# Editing a nanobody against a Bacillota cupin

The target is a cupin from Bacillota: MSLSNIDETKIVTLPDGLYKNVQGQVLISPANGSDENVLRLFHIAQGGFSANHEHDFPHYIYVLEGEGTIELNHEKFPIRAGSYAFVPNNAQHQLVNTATTGQTLKFLCMVPVEGHKGFPE

The starting nanobody, numbered sequentially rather than by an antibody scheme: QVQLQESGGGLVQAGGSLRLSCAASAAIDEFFYMGWYRQAPGKERAAAAAAFLNGSIYAADSVKGRFTISRDNAKNTVYLQMNSLKPEDTAVYYCAASDVSGISGTYWGQGTQVTVSS

The predicted pose of the binder on its target:
């Protein structure tokens, strides 16, 4: 059982290259006793992007703040606060912060524990 | 620190195949991702293909369906199978590995030349 706040949660910086200007926070994981899924919070600063990749596990995404695009199988769709997305297995995807105001694109991302393997902590 | 050694580059005719290898001096199941970047003449270095520890794959649009990345954790080696090669694939290919600690970023190999003749 775990109850906390993002103010108390470690922030990790994802390595530049396939990511740009991305930080993450692991909110719920096996460390909290969740053995099926991991809930993560991501922050993409202006000009930043997540990795453009595909994999055999899904993402469940909810956008909390900011604006940008999500690319799904080579089509780009706008996203903003309140947008949600299901990224099915093997769908190519990338999230991009397109704001010109300096606002951070902030979103929740849930994956099965297999999809969290190797994530920086 | 971590040493990355590429091999397998060379000269090949268009339509041919090459297999690149990248041997690491440390266990590769501790990197967030490993893969290849390439730098063509007059261009900036760009990611070509990468494999993440969680099974995720990145491939640039220009190489999808032609390049396949794979890993052999027992040999601490990552492979890039390059099929249906085109003159546009001519570049120096650099192995890269991203540290899971998150502090230093990326380790780089010295590069191996791939030249595809028309």
């Amino acid at each position: 059982m775990s109850l906390s706040n993002i103010d108390e949660t470690k922030i990790v910086t994802l390595p530049d290259g396939l990511y740009k200007n991305v930080q993450g926070q692991v909110l719920i994981s096996p460390a909290n006793g969740s053995d099926e899924n991991v809930l993560r919070l991501f922050h993409i600063a202006q000009g930043g992007f997540s990795a453009n990749h595909e994999h055999d596990f899904p993402h469940y995404i909810y956008v909390l703040e900011g604006e940008g695009t999500i690319e799904l199988n080579h089509e780009k769709f706008p996203i903003r606060a309140g947008s949600y997305a299901f990224v099915p297995n093997n769908a190519q995807h990338q999230l991009v912060n397109t704001a010109t105001t300096g606002q951070t694109l902030k979103f929740l991302c849930m994956v099965p524990v297999e999809g969290h393997k190797g994530f920086p902590e | 620190q971590v040493q990355l050694q590429e091999s397998g580059g060379g000269l090949v005719q268009a339509g041919g195949s090459l297999r690149l290898s990248c041997a690491a001096s440390a266990a590769i199941d501790e990197f967030f991702y490993m893969g290849w970047y390439r730098q063509a003449p007059g261009k900036e270095r760009a990611a070509a293909a990468a494999a993440f520890l969680n099974g995720s794959i990145y491939a640039a649009d220009s190489v999808k369906g032609r390049f396949t990345i794979s890993r052999d954790n027992a040999k601490n080696t990552v492979y890039l199978q390059m099929n249906s090669l085109k003159p546009e694939d001519t570049a120096v290919y650099y192995c890269a590995a991203s540290d899971v600690s998150g502090i230093s970023g990326t380790y780089w190999g010295q590069g191996t030349q791939v030249t595809v003749s028309s």

All structures and binding effects described here are computed predictions, not laboratory measurements.

## 1. What do Asn54→Thr in CDR2 and Ser98→Pro in CDR3 do?

Predicted binding is greatly reduced relative to the parent, the best design so far, which here is the starting nanobody. The parent's Asn54 lies against target Phe57, Gly115 and Lys117 and hydrogen-bonds to the Gly115 backbone, while its Ser98 touches target Pro15. The variant cannot be placed reliably. Threonine may be too short for that bond, or proline may distort CDR3.

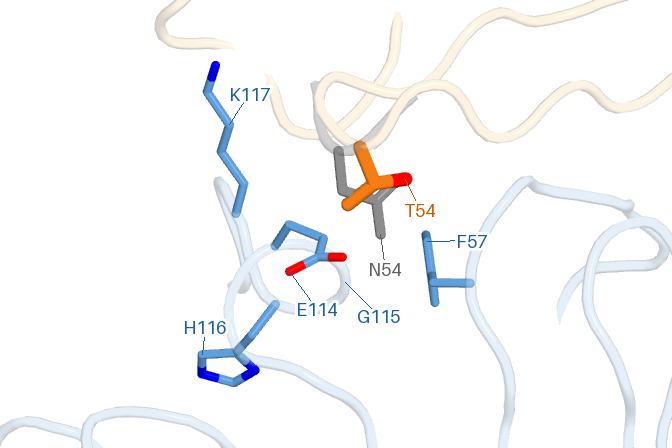
Asn54→Thr near target Phe57, Gly115 and Lys117, with the old side chain gray, the new one orange and the target blue. These views use one predicted model apiece and draw its polar contacts as dashes; a bond that most other predictions lack is treated as absent in the text.

## 2. How does CDR2 take Phe52→Ile and Gly55→Asp?

The variant comes out far behind in the prediction, with no dependable binding position. In the parent, Phe52 rests on target Leu18 and Tyr19, and Gly55 grazes target His55. Isoleucine lacks the ring's flat face, and aspartate adds charge and restricts the backbone, so either could be responsible.

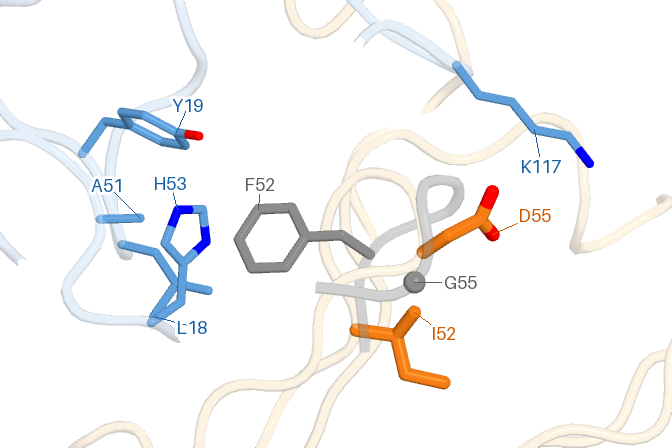
Phe52→Ile and Gly55→Asp, overlaid on the parent's pose near target Leu18, Tyr19 and Lys117.

## 3. What follows from Asn54→Leu and Ile57→Thr in CDR2?

The calculation strongly disfavors the pair and leaves its placement uncertain. Leucine is about asparagine's size but offers target Gly115 no side-chain hydrogen bond. Binder Ile57 bonds to target Glu54 backbone to backbone, which threonine could also do, so suspicion leans toward position 54.

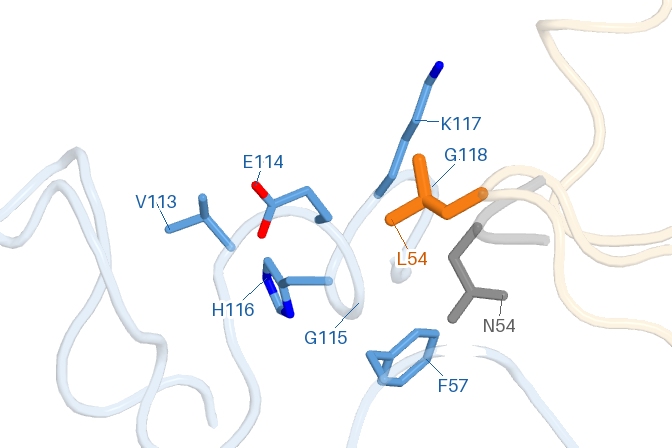
Asn54→Leu, overlaid on the parent's pose near target Phe57, Gly115 and Lys117.

## 4. What about Asn54→Asp in CDR2 with Thr106→Leu in CDR3?

This is expected to be a much weaker binder, and no clear complex emerges. Aspartate keeps asparagine's shape but is charged and cannot donate a hydrogen bond to target Gly115. That seems the likelier cause, since binder Thr106 only brushes target Asp16.

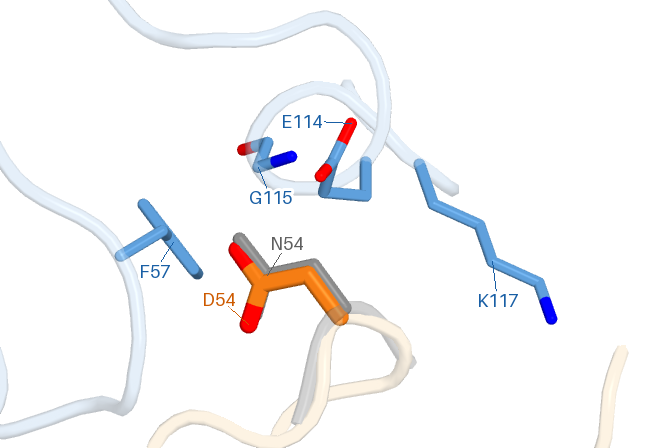
Asn54→Asp beside target Phe57, Glu114, Gly115 and Lys117.

## 5. Where do Ser56→Gly and Tyr58→His in CDR2 lead?

Predicted binding is improved, and both edits enter the parent. His58 keeps tyrosine's contact with target Leu18 and hydrogen-bonds to the backbone of target Asn52, which tyrosine only leans on. Gly56 gives up serine's packing on target His53 and His55. Elsewhere, binder Phe52 reaches target Ala51 and binder Val100 reaches target Pro120. The new bond, a more flexible loop, or both may explain the gain.

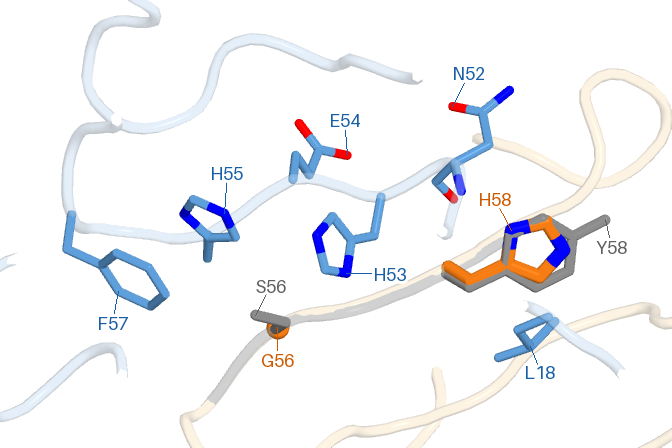
Tyr58→His and Ser56→Gly with target Leu18, Asn52, His53 and His55.

## 6. How do Tyr33→Pro in CDR1 and Phe52→Tyr in CDR2 fare?

They fall far behind in the prediction, without a trustworthy pose. The parent's Tyr33 lies on target Leu18 and bonds to its backbone, and proline probably cannot replace it. Binder Phe52 sits among target Leu18, Tyr19, Ala51 and His53, where an added hydroxyl may lack room.

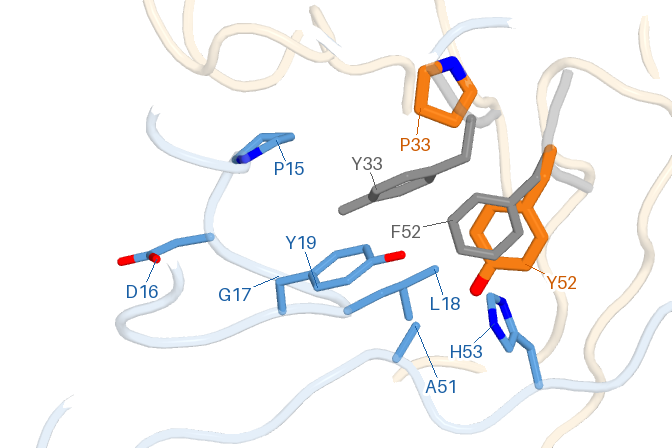
Phe52→Tyr and Tyr33→Pro, overlaid on the parent's pose near target Leu18, Tyr19 and His53.

## 7. What if Tyr33→Ser in CDR1 joins Ser98→Thr in CDR3?

A much weaker binder is expected, and its position is unresolved. Serine removes the ring that covers target Leu18, while threonine adds a branch beside target Pro15. A gap at one site and crowding at the other are both plausible.

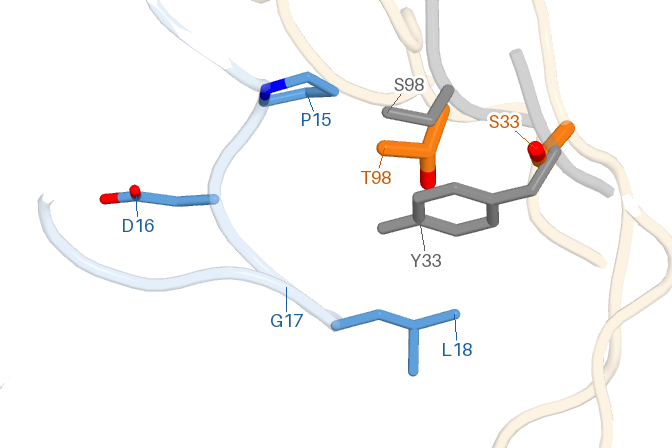
Tyr33→Ser and Ser98→Thr, overlaid on the parent's pose near target Pro15 and Leu18.

## 8. And Tyr33→Phe with Ser98→Ala at the same positions?

Predicted binding is essentially unchanged, so the parent stays. Phe33 loses the hydrogen bond to target Leu18 but keeps the packing and adds target Pro15, which Ala98 touches as serine does. This suggests that the ring at 33 matters more than its hydroxyl.

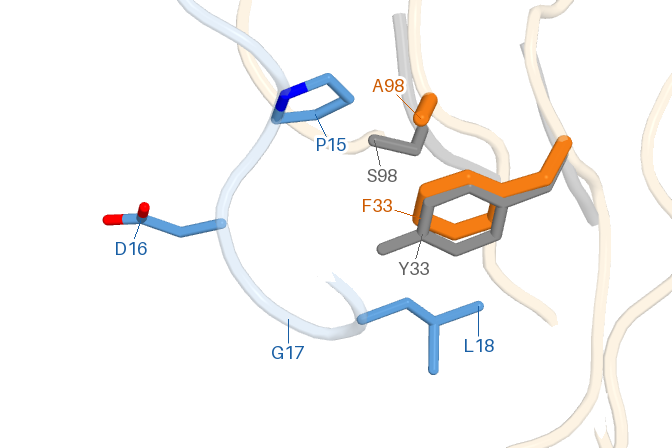
Tyr33→Phe and Ser98→Ala beside target Pro15 and Leu18.

## 9. What comes of Phe32→Trp in CDR1 and Ser98→Ile in CDR3?

The pair is heavily disfavored by the calculation, which settles on no complex. The parent's Phe32 nestles among target Leu14, Pro15, Tyr19, Gly118, Phe119 and Pro120, and its Ser98 meets the same Pro15. Either larger side chain could overfill this region.

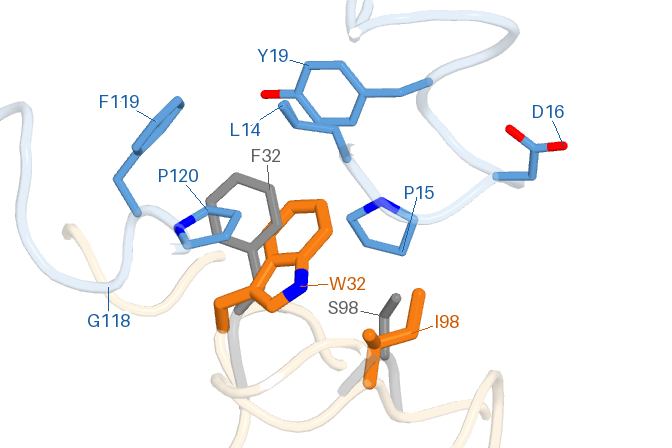
Phe32→Trp and Ser98→Ile, overlaid on the parent's pose near target Pro15, Tyr19 and Phe119.

## 10. How does CDR2 respond to Ile57→Ser and His58→Thr?

Predicted binding is sharply reduced. Yet Ser57 and Thr58 keep the bonds to target Glu54 and Asn52, and Thr58 touches target Leu18 and His53. Binder Phe52 loses target Ala51, and binder Val100 shifts from target Pro120 to Gly118. These small changes do not explain so large a drop.

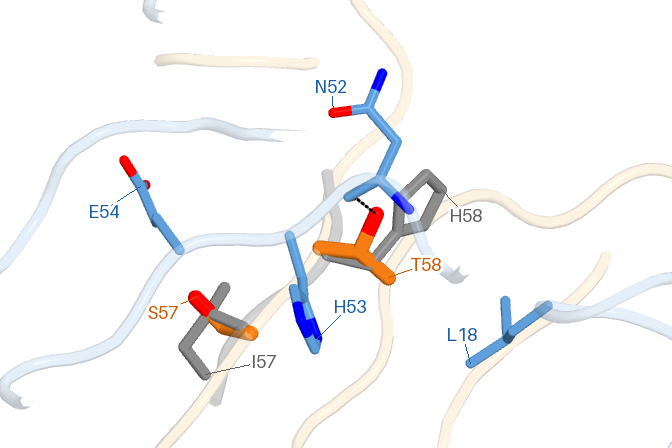
His58→Thr and Ile57→Ser with target Leu18, Asn52, His53 and Glu54.

## 11. What happens with Tyr33→Phe in CDR1 and Ser104→Gly in CDR3?

The variant comes out ahead in the prediction and becomes the parent. Phe33 again trades its hydrogen bond for contact with target Pro15. Ser104 has no lasting partner, whereas Gly104 and neighboring Gly102 both form backbone hydrogen bonds with target Thr13, although binder Val100 leaves target Pro120. Since Phe33 belongs to a neutral pair in trial 8, glycine probably contributes, perhaps by letting CDR3 bend toward the target.

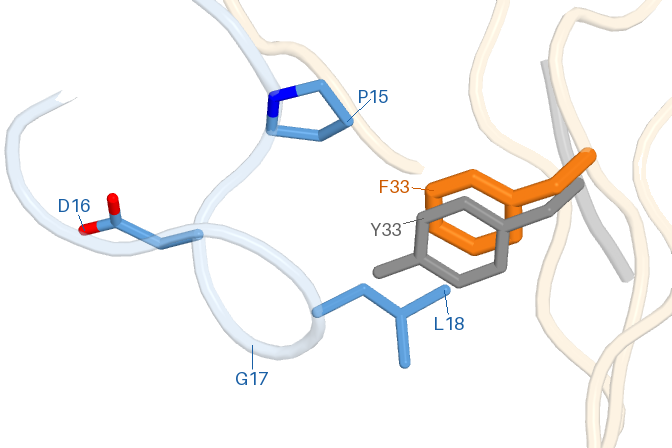
Tyr33→Phe beside target Pro15, Asp16, Gly17 and Leu18.

## 12. What is the effect of Leu53→Asn in CDR2 and Gly102→Ile in CDR3?

This design is expected to bind far more weakly. Asn53 retains leucine's contacts with target Lys117 and Gly118, though it is more polar. Ile102 touches target Lys10, but neither it nor Gly104 bonds to target Thr13. Losing that backbone pairing is the likelier cause.

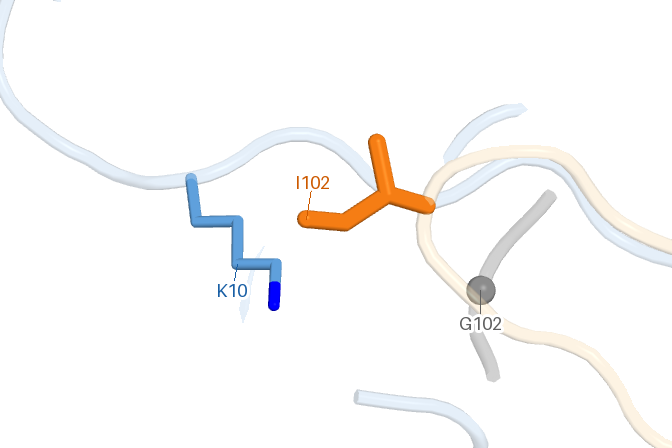
Gly102→Ile near target Lys10, with the parent overlaid on the new pose.

## 13. Where do Asn54→Asp and His58→Tyr in CDR2 leave the design?

It lands far behind in the prediction, with no credible placement. The parent's Asn54 and His58 bond to the target backbone at Gly115 and Asn52, and these edits may disrupt both links. Aspartate at 54 now accompanies a large loss with different partner edits.

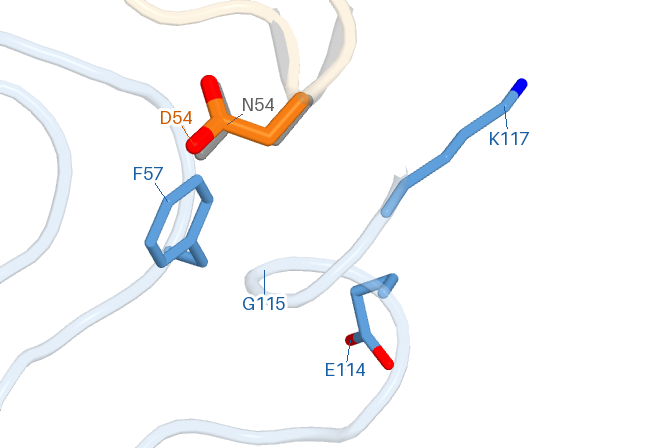
Asn54→Asp among target Phe57, Glu114, Gly115 and Lys117.

## 14. What do Phe52→Leu and Ile57→Leu bring to CDR2?

They greatly reduce predicted binding and leave the pose in doubt. Leucine at 57 could in principle keep the backbone bond to target Glu54. At 52 it may not match the ring's coverage of target Leu18, Tyr19 and His53, hinting that hydrophobicity alone is insufficient.

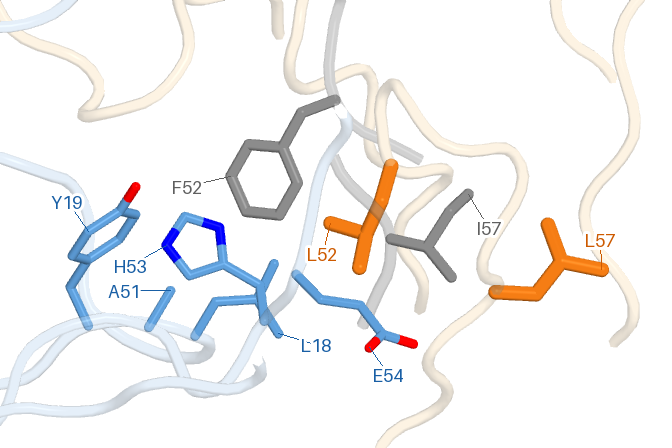
Phe52→Leu and Ile57→Leu with target Leu18, Tyr19, His53 and Glu54.

## 15. How do Ala50→Val in CDR2 and Gly102→Ala in CDR3 play out?

The calculation strongly disfavors them. Val50 packs against target Leu18, which alanine only skims, but binder residues 102 and 104 lose their bonds to target Thr13. Together with trial 12, this suggests that even a methyl group at 102 upsets the loop.

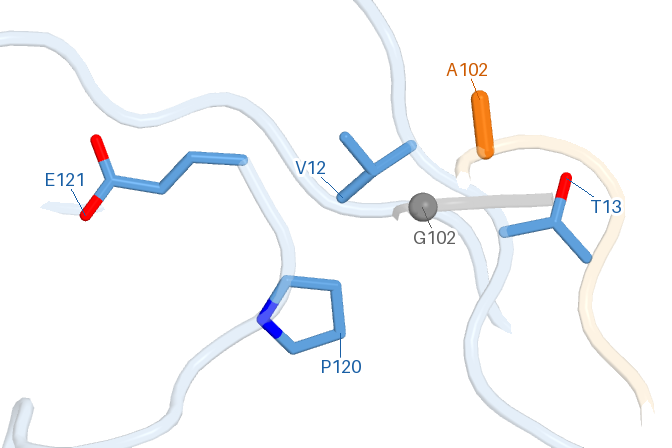
Gly102→Ala near target Val12, Thr13, Pro120 and Glu121.

## 16. How does CDR3 take Val100→Thr and Thr106→Ile?

The result is expected to be a stronger binder, and both edits are carried forward. Thr100 rests on target Gly118, giving up valine's backbone bond to target Glu121. Ile106 settles on target Pro15, which threonine hardly reaches, and binder Ala50 gains target Leu18. Nonpolar packing on the proline ring plausibly helps, though neither edit is tested alone.

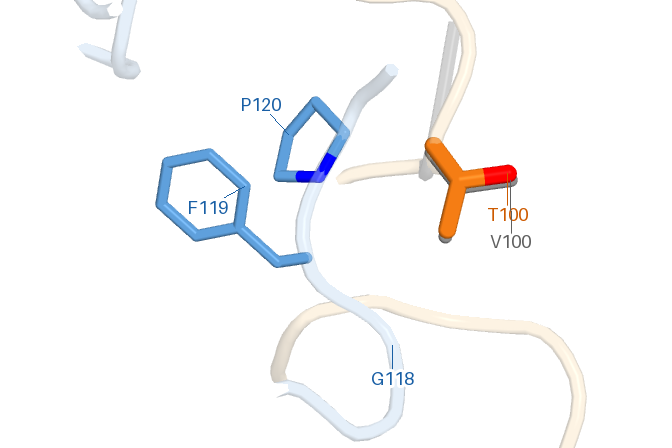
Val100→Thr beside target Gly118, Phe119 and Pro120.

## 17. What about Phe33→Ile in CDR1 with Phe52→Leu in CDR2?

Predicted binding is much reduced. Ile33 keeps target Pro15 and Leu18 and adds Tyr19, but Leu52 only grazes target Leu18, Tyr19 and His53, where phenylalanine packs. That points toward position 52, consistent with trials 2 and 14.

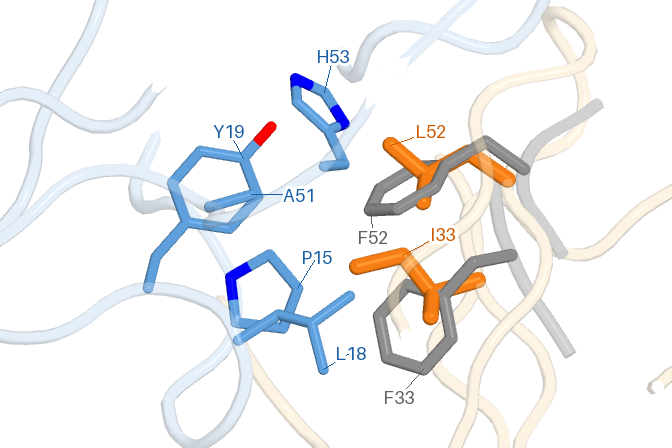
Phe52→Leu and Phe33→Ile with target Pro15, Leu18, Tyr19 and His53.

## 18. What follows from Phe33→Trp in CDR1 and His58→Tyr in CDR2?

The variant comes out behind in the prediction. Trp33 holds target Leu18 but loses Pro15, and Tyr58 touches target Asn52 without histidine's hydrogen bond. Binder Phe32 also loses target Leu14 and Pro15, and binder Asn54 loses target Lys117, as though the larger rings displace the nanobody.

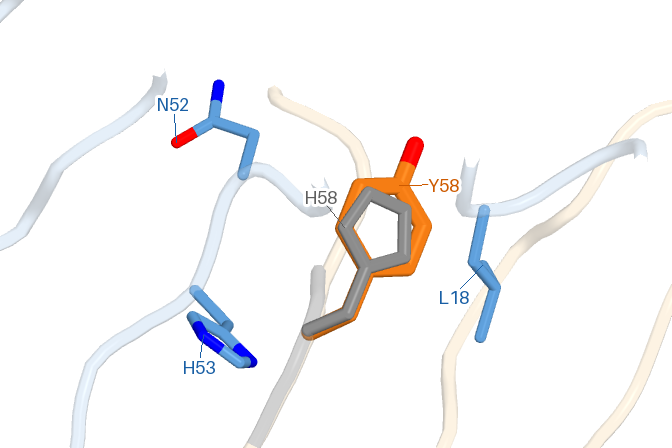
His58→Tyr beside target Leu18, Asn52 and His53.

## What does this target want from a binder?

The best design, from trial 16, carries Tyr33→Phe, Ser56→Gly, Tyr58→His, Val100→Thr, Ser104→Gly and Thr106→Ile. It is expected to be a much stronger binder than the starting nanobody.

Its sequence is: QVQLQESGGGLVQAGGSLRLSCAASAAIDEFFFMGWYRQAPGKERAAAAAAFLNGGIHAADSVKGRFTISRDNAKNTVYLQMNSLKPEDTAVYYCAASDTSGIGGIYWGQGTQVTVSS

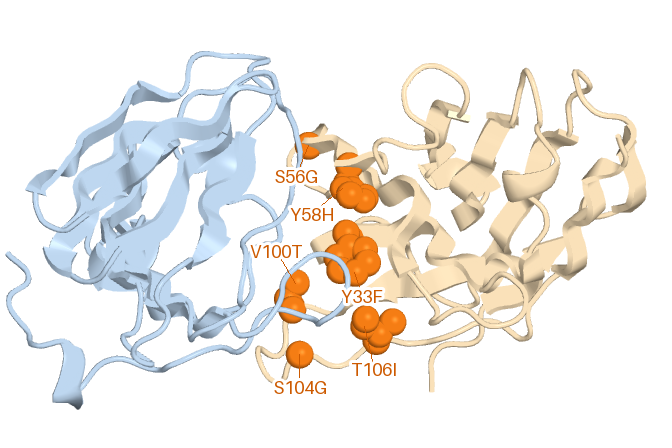
The final complex, with the target pale blue, the binder pale orange and side chains that differ from the start as orange spheres.

The predictions favor nonpolar cover for target Pro15, Leu18 and Tyr19, supplied by phenylalanines at binder positions 32, 33 and 52 and isoleucine at 106, with a small residue at 98. They also favor hydrogen bonds to the target's backbone: binder Asn54 to target Gly115, Ile57 to target Glu54, His58 to target Asn52, and Gly102 and Gly104 to target Thr13. Binder Leu53 and Thr100 add packing around target Gly118, and glycine is accepted at 56.

The predictions disfavor designs that replace binder Phe52, Asn54 or Ile57, remove the ring at 33, put tryptophan at 32 or 33, enlarge residue 98, or give 102 a side chain. Because every trial pairs two edits, these preferences for single positions remain inferences.